The target was the VOC domain of CFP32, a putative glyoxylase from Mycobacterium tuberculosis. The site lay across a set of beta strands and the loops bordering them, and the binder was a 90-residue helical minibinder. All structures and binding effects here were computed rather than measured, so experiments might show something different.

Target sequence: TPNWVDLQTTDQSAAKKFYTSLFGWGYDDNPVPGGGGVYSMATLNGEAVAAIAPMPPGAPEGMPPIWNTYIAVDDVDAVVDKVVPGGGQVMMPAFDIGDAGRMSFITDPTGAAVGLWQA

Starting binder sequence: DSEEEIEELLMIYRMVKYFAYPFVIAAYIIRYKRKKKRIREEEDEDDEEEEELLDEEFIEEFEELDKEMEEKMENHFEKEIEKILKKELQ

Computed backbone of the complex, before any changes:
């Protein structure tokens, strides 16, 4: 199934304005539980296509804004078992997100970080 | 050098909290909105009360997941440090 991407940024208003001008995105804003700000679901033609989020609480100062990429997999545990033998690192072990699915975060041998998602 | 490996792991650990958080939020918001839509479509006399209970439940579930995620990441970090230290003893 398709990947997901989200942006973590220090200035959501500027980012939302920029991507609207580039791609015509609309936004469905949702308060983050626990007072972490607003999570903006980007929409195009009635479909969610990305998200724009604030920096999470406790993020190190000076962290640059980044786009995170998530790759959908059939069996996240099986993929994670191949990561270290393949020369990568497991940044976050496979973890259930309630009944929504299961995710992990890894780096490849070049140091690039990517999320893994199992619906 | 084990000290350099541990410092690298600490940097990775801090970045992982940062990377995983927005996707977890997205998953929970999508679930929450689907549940609210179902409540409204059922046209129950107690829809407002049911939505208020759902709001409270949603906040509690998210806070519990956030806490569990923090604990699992800390435990993973500790186990990785132990592996580094075991290698140094061999």

## Design 1: F23R+Y32R+F77Y

The binder's F23 and Y32 sat in helix 1 and F77 in helix 2. The starting design could not be placed reliably on the target, so their contacts were unknown. Against the target, the F23R+Y32R+F77Y variant was predicted to perform better, and it became the best design so far.

R23 hydrogen-bonded to target N3 and lay against W4, Y70, M103 and W117, a patch that probably suits a long side chain with a polar tip. Binder Y77 used its new hydroxyl to bond to the target's M91 backbone, while binder R32 only grazed target N30. The credit could not be divided among them.

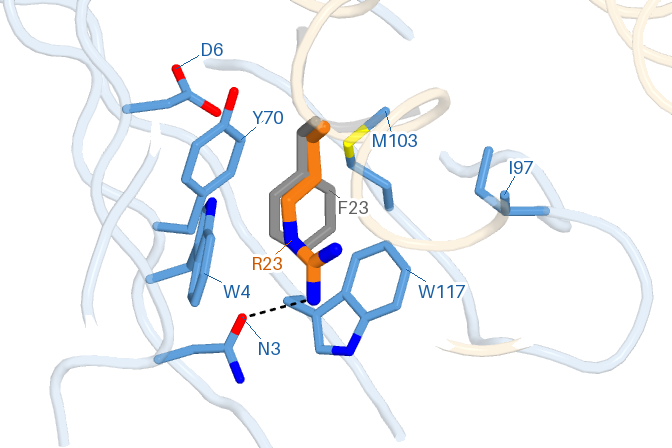
F23R, with the old side chain in gray, the new one in orange, and target residues including N3, W4, Y70 and W117 in blue. The close-ups each come from a single predicted structure, whose polar contacts are dashed; the text follows the consensus of the predictions, so the two can differ.

## Design 2: I12M+F19M

In helix 1, I12 rested on target M91, while F19 touched target M63, M91 and F105 and had a backbone hydrogen bond with target Y70. When the binder took on I12M+F19M, predicted binding improved, and both were kept.

M12 reached target Q89 as well as M91. M19 stayed against target F105, and its backbone hydrogen bond moved to target N68. Flexible methionines may have let the helix settle more comfortably on the strands.

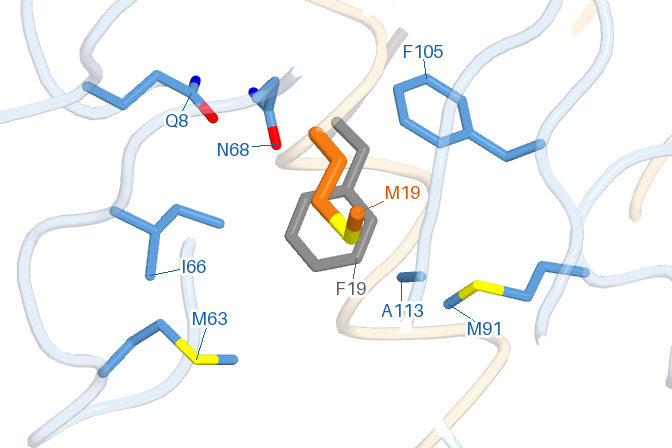
F19M beside target M63, N68, M91 and F105.

## Design 3: I29V+F58M

I29 in helix 1 lay against target N30 and Y39, and F58 in helix 2 had no lasting contact. As a result of I29V+F58M, predicted affinity was gained, and both were carried forward.

V29 kept the same partners, M58 stayed off the interface, and the salt bridge from binder R31 to target D99 disappeared. The contacts did not explain the gain.

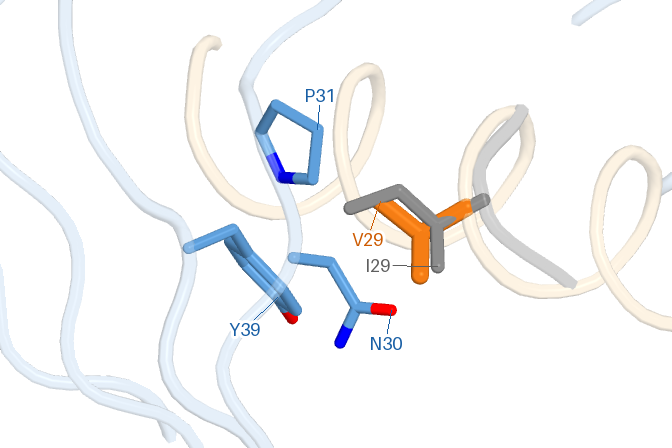
I29V beside target N30, P31 and Y39.

## Design 4: R23W+Y28L+F62L

Binder R23 lay on target Y70, M103 and W117, while Y28 in helix 1 and F62 in helix 2 both met target P33. Placed in the best design so far, R23W+Y28L+F62L shifted computed binding unfavorably and was dropped.

W23 covered the same patch plus target W4, but L28 and F62's replacement left target P33, merely brushing I97 and V32 respectively. Taking two rings off that proline may have been costly, though the loss of the arginine could also have mattered.

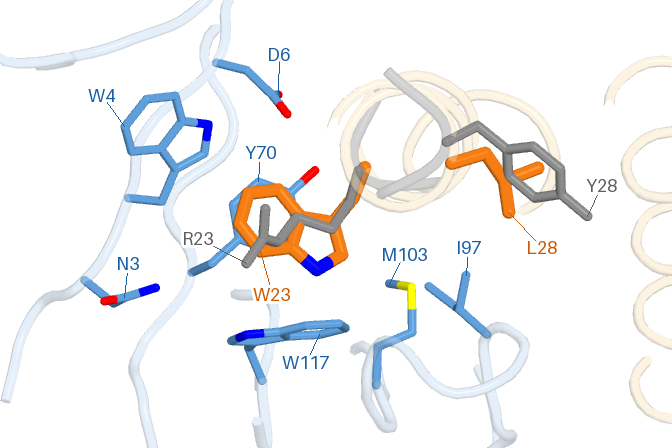
R23W and Y28L with target W4, Y70, I97, M103 and W117.

## Design 5: A26K

A26, in helix 1, touched only target Y39. The A26K variant was predicted to outperform the best design so far, and replaced it.

K26 stretched across target W4, Y39 and M41, suggesting that lysine's hydrocarbon stem covered surface beyond alanine's reach. Binder R23 also regained its hydrogen bond to target N3, and binder R31 its salt bridge to target D99.

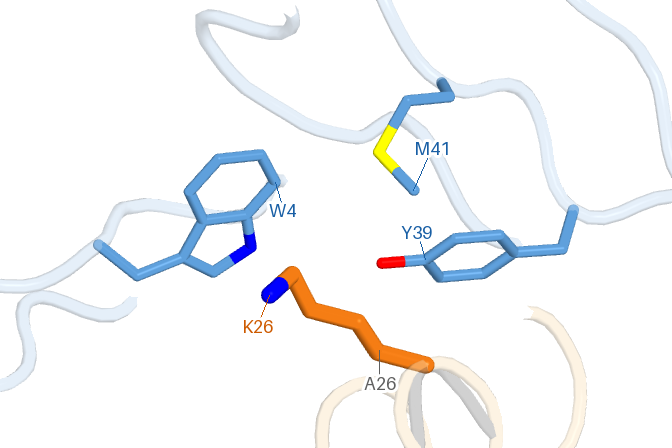
A26K among target W4, Y39 and M41.

## Design 6: I25L

I25, in helix 1, sat against target V32 and Y39. Giving the binder I25L made essentially no change in modelled binding, so isoleucine stayed.

L25 added target P33, but other contacts lapsed, including binder K26 with target M41. The gains and losses may have cancelled.

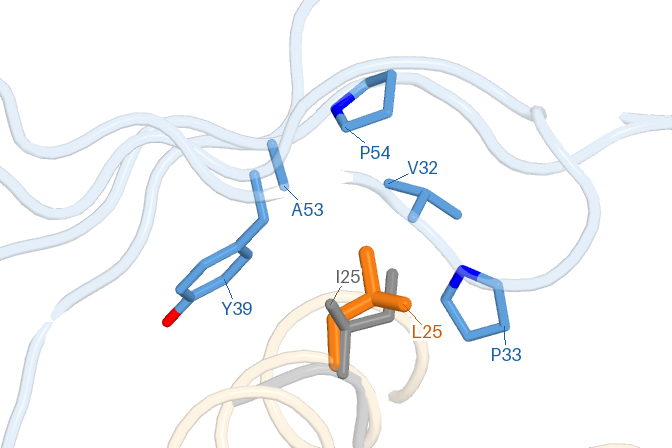
I25L near target V32, P33 and Y39.

## Design 7: V29I+R32N+H76K

In helix 1, V29 met target N30 and Y39, and R32 grazed target P31. H76 in helix 2 lay on target V90 and P93 and hydrogen-bonded to the V90 backbone. With V29I+R32N+H76K, predicted affinity fell, and none was kept.

I29 had the same partners, N32 made no stable contact, and K76 kept the hydrogen bond but no longer nestled against target V90. Any of the three could have contributed.

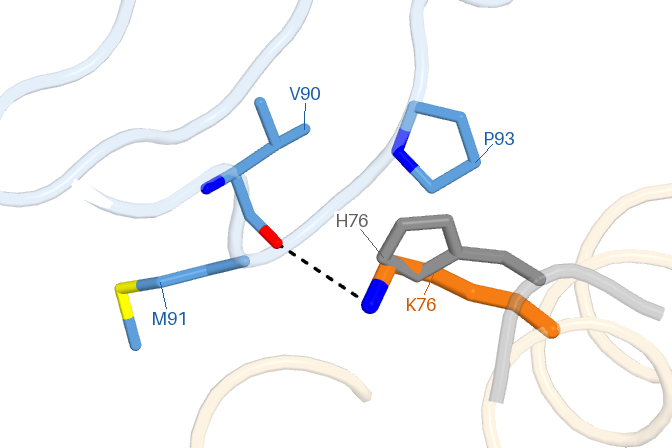
H76K beside target V90, M91 and P93.

## Design 8: Y18L

Y18, in helix 1, lay along the target's loop from P56 to M63, hydrogen-bonding to the G58 backbone, and also had a backbone hydrogen bond with target Q8. Y18L left predicted binding about where it was and was not adopted.

L18 lost target G58 but held Q8 and the other loop contacts, so the tyrosine's ring and hydroxyl seemed dispensable.

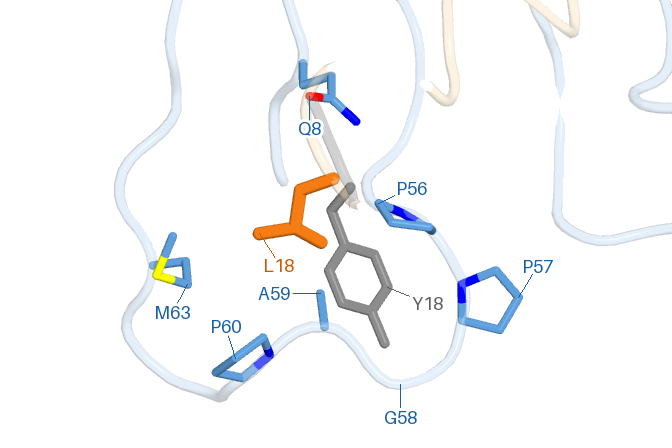
Y18L with target Q8, P56, G58, P60 and M63.

## Design 9: V24L

V24, in helix 1, touched target I97. The V24L variant performed better in the predictions and became the best design so far.

L24 still touched only target I97, but binder I25 and Y28 now reached target P33, while binder A20 left target M92 and F105. The longer side chain may have helped by adjusting how the helix sat.

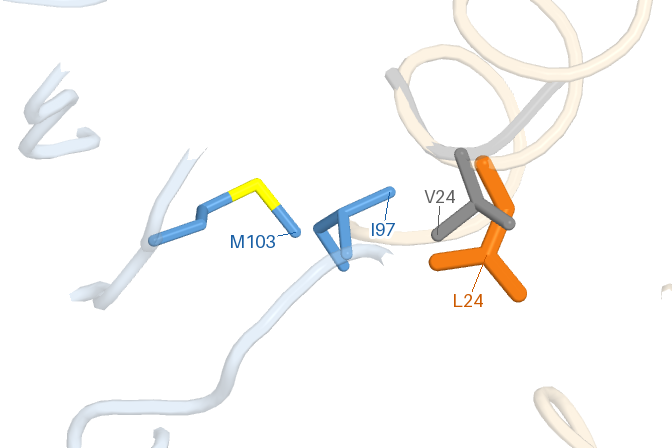
V24L beside target I97 and M103.

## Design 10: I25L+H76F

Binder I25 contacted target V32, P33 and Y39, and binder H76 held target V90 and P93. Were the binder to take on I25L+H76F, no real change in binding would be expected, so neither was retained.

L25 kept the same partners. F76 gave up the hydrogen bond but still covered target V90 and P93. Alongside the earlier lysine, this hinted that a ring mattered more here than the bond.

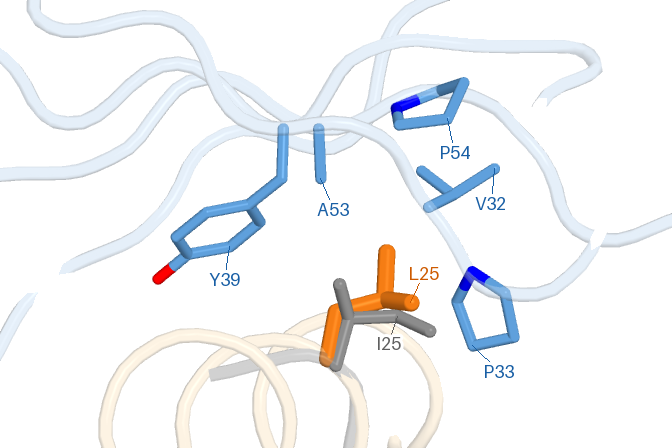
I25L with target V32, P33, Y39 and P54.

## Design 11: I25L+I30T

Binder I25 again lay on target V32, P33 and Y39, while I30, also in helix 1, had no persistent partner. As a result of I25L+I30T, predicted affinity was neither gained nor lost, and the pair was set aside.

L25 matched the old contacts and T30 stayed clear of the target, which probably explains why a polar residue was tolerated there.

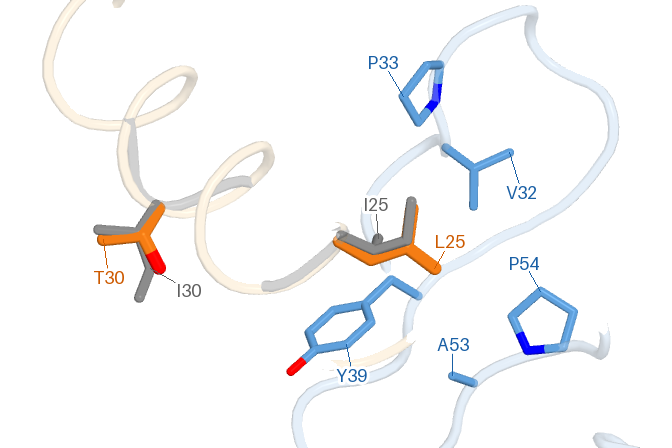
I25L and I30T, with target V32, P33 and Y39.

## Design 12: Y18M+I25L+I59A

Binder Y18 lay along the target's P56 to M63 loop, binder I25 met target V32, P33 and Y39, and I59 in helix 2 rested on target P33. Placed in the best design so far, Y18M+I25L+I59A shifted computed binding favorably, and all three were kept.

M18 traded target G58, A59 and P60 for M55 and I66, and L25 added target P54. A59 only skimmed target P33 and G34. Since I25L had been neutral alone, methionine's reach into hydrophobic surface was a plausible cause, though neither Y18M nor I59A was tested separately.

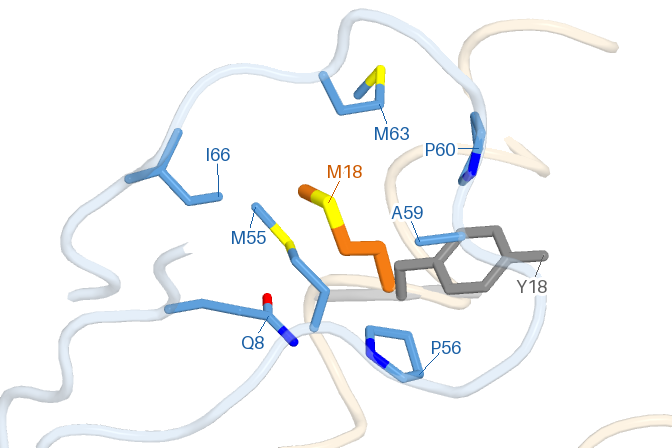
Y18M among target M55, P56, M63 and I66.

## Design 13: P22G+K33H+E68F

In helix 1, P22 sat on target D6, Q8 and A53, and K33 formed a salt bridge with target D28. E68 in helix 2 touched target F95. The P22G+K33H+E68F variant was predicted to perform far worse than the best design so far and was discarded.

G22 merely brushed target Y39, H33 lost the salt bridge, and F68 stayed on target F95. Binder M19 also lost its hydrogen bond with target N68. Removing a rigid ring from the middle of the interface and breaking a charge pair were both likely costs, but could not be separated.

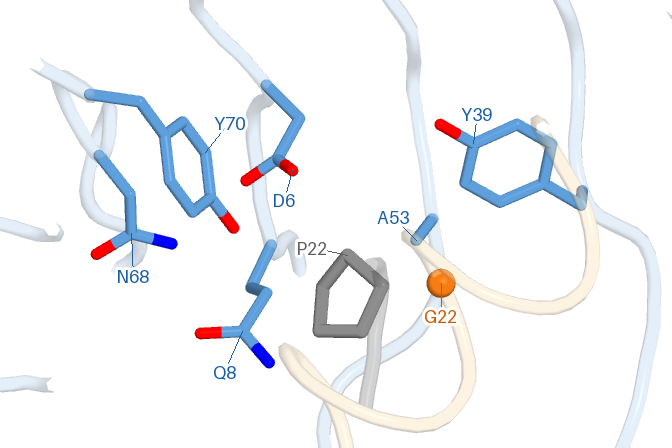
P22G with target D6, Q8, Y39 and A53.

## Design 14: V16A

V16, in helix 1, touched target M91 and F105. When the binder took on V16A, modelled binding stayed about the same, and valine remained.

A16 kept target M91 and lost F105, while binder R23 picked up target I97. Such adjustments may have compensated for the smaller side chain.

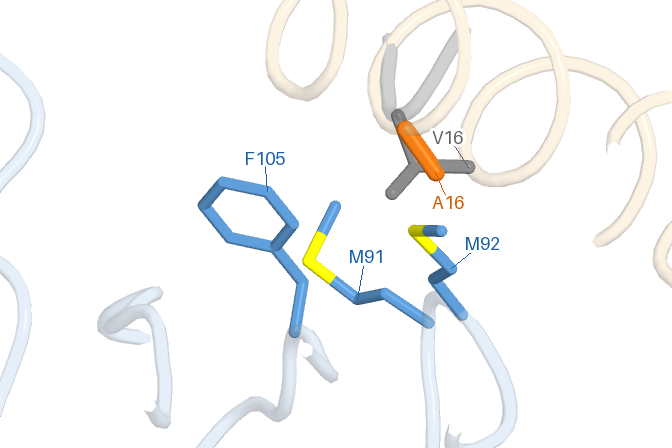
V16A beside target M91, M92 and F105.

## Design 15: R23N+R32Y

Binder R23 bonded to target N3 and spanned W4, Y70, M103 and W117, while binder R32 lay on target P31. As a result of R23N+R32Y, predicted affinity declined, so both arginines stayed.

N23 hydrogen-bonded to target Y70 and touched M103, but seemed too short to reach N3, W4 or W117. Binder Y32 found no steady partner. Either mutation could have been responsible.

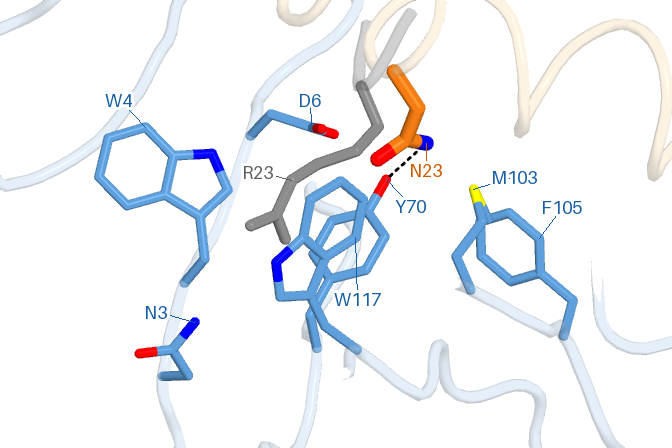
R23N with target N3, W4, Y70, M103 and W117.

## Design 16: A59E

A59, in helix 2, lightly touched target P33 and G34. In the best design so far, A59E left predicted binding much as it was and was not carried forward.

E59 lay on target P33 and hydrogen-bonded to the G34 backbone. At the edge of the site, that bond may have been worth little more than one to water.

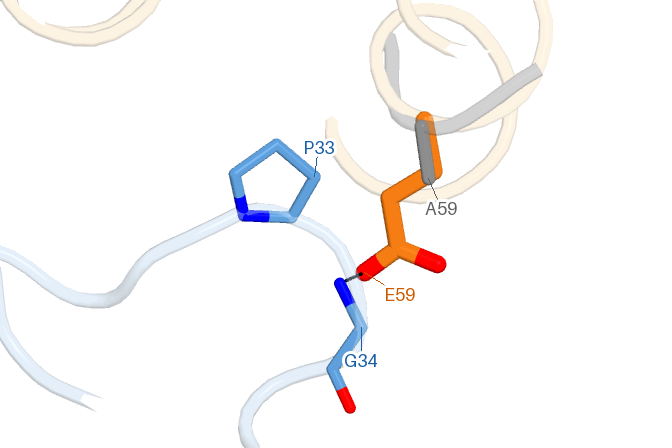
A59E beside target P33 and G34.

## Design 17: R32Y

R32, in helix 1, rested on target P31. Against the target, the R32Y variant was predicted to perform worse than the best design so far, and it was dropped.

Y32 again made no lasting contact, and binder M19, L24 and L25 lost target I66, I97 and P33 respectively. This single mutation showed a preference for arginine over tyrosine here, perhaps because arginine helped seat the helix. It also meant that the loss in design 15 could not be pinned on R23N.

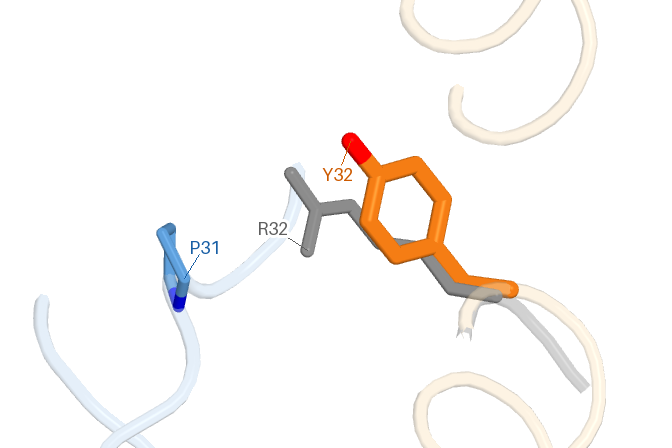
R32Y beside target P31.

## What this target wants from a binder

Design 12 was the best overall, with a confidently modelled interface and far better predicted binding than the start. It carried I12M+Y18M+F19M+F23R+V24L+I25L+A26K+I29V+Y32R+F58M+I59A+F77Y.

Final binder sequence: DSEEEIEELLMMYRMVKMMAYPRLLKAYVIRRKRKKKRIREEEDEDDEEEEELLDEEMAEEFEELDKEMEEKMENHYEKEIEKILKKELQ

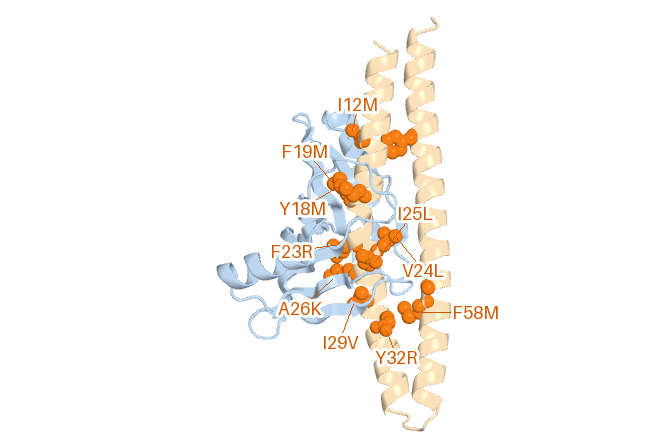
The final complex, with the target in pale blue, the binder in pale orange, and side chains that differ from the start as orange spheres.

The predictions favored a helix 1 with a largely hydrophobic face. Flexible M18 and M19 lay by target I66, P22 sat over target D6, Q8 and A53, L24 met target I97, and L25 and V29 shared target Y39. Long, positively charged side chains completed that face: R23 on the target's aromatic patch, K26 across target W4 and Y39, R32 on target P31, and K33 paired with target D28. Single mutations supported L24, K26 and R32, while the other preferences rested on combined changes.

Helix 2 supplied F62 against target P33, L65 and M69 against target F95, and the rings of H76 and Y77, which bonded to the target's backbone at V90 and M91.

The predictions disfavored tyrosine at binder position 32, along with combinations that replaced binder R23, stripped the rings from target P33 or, most severely, removed binder P22, K33 and E68 together. Binder position 16 tolerated alanine, and an extra hydrogen bond from position 59 brought no predicted gain.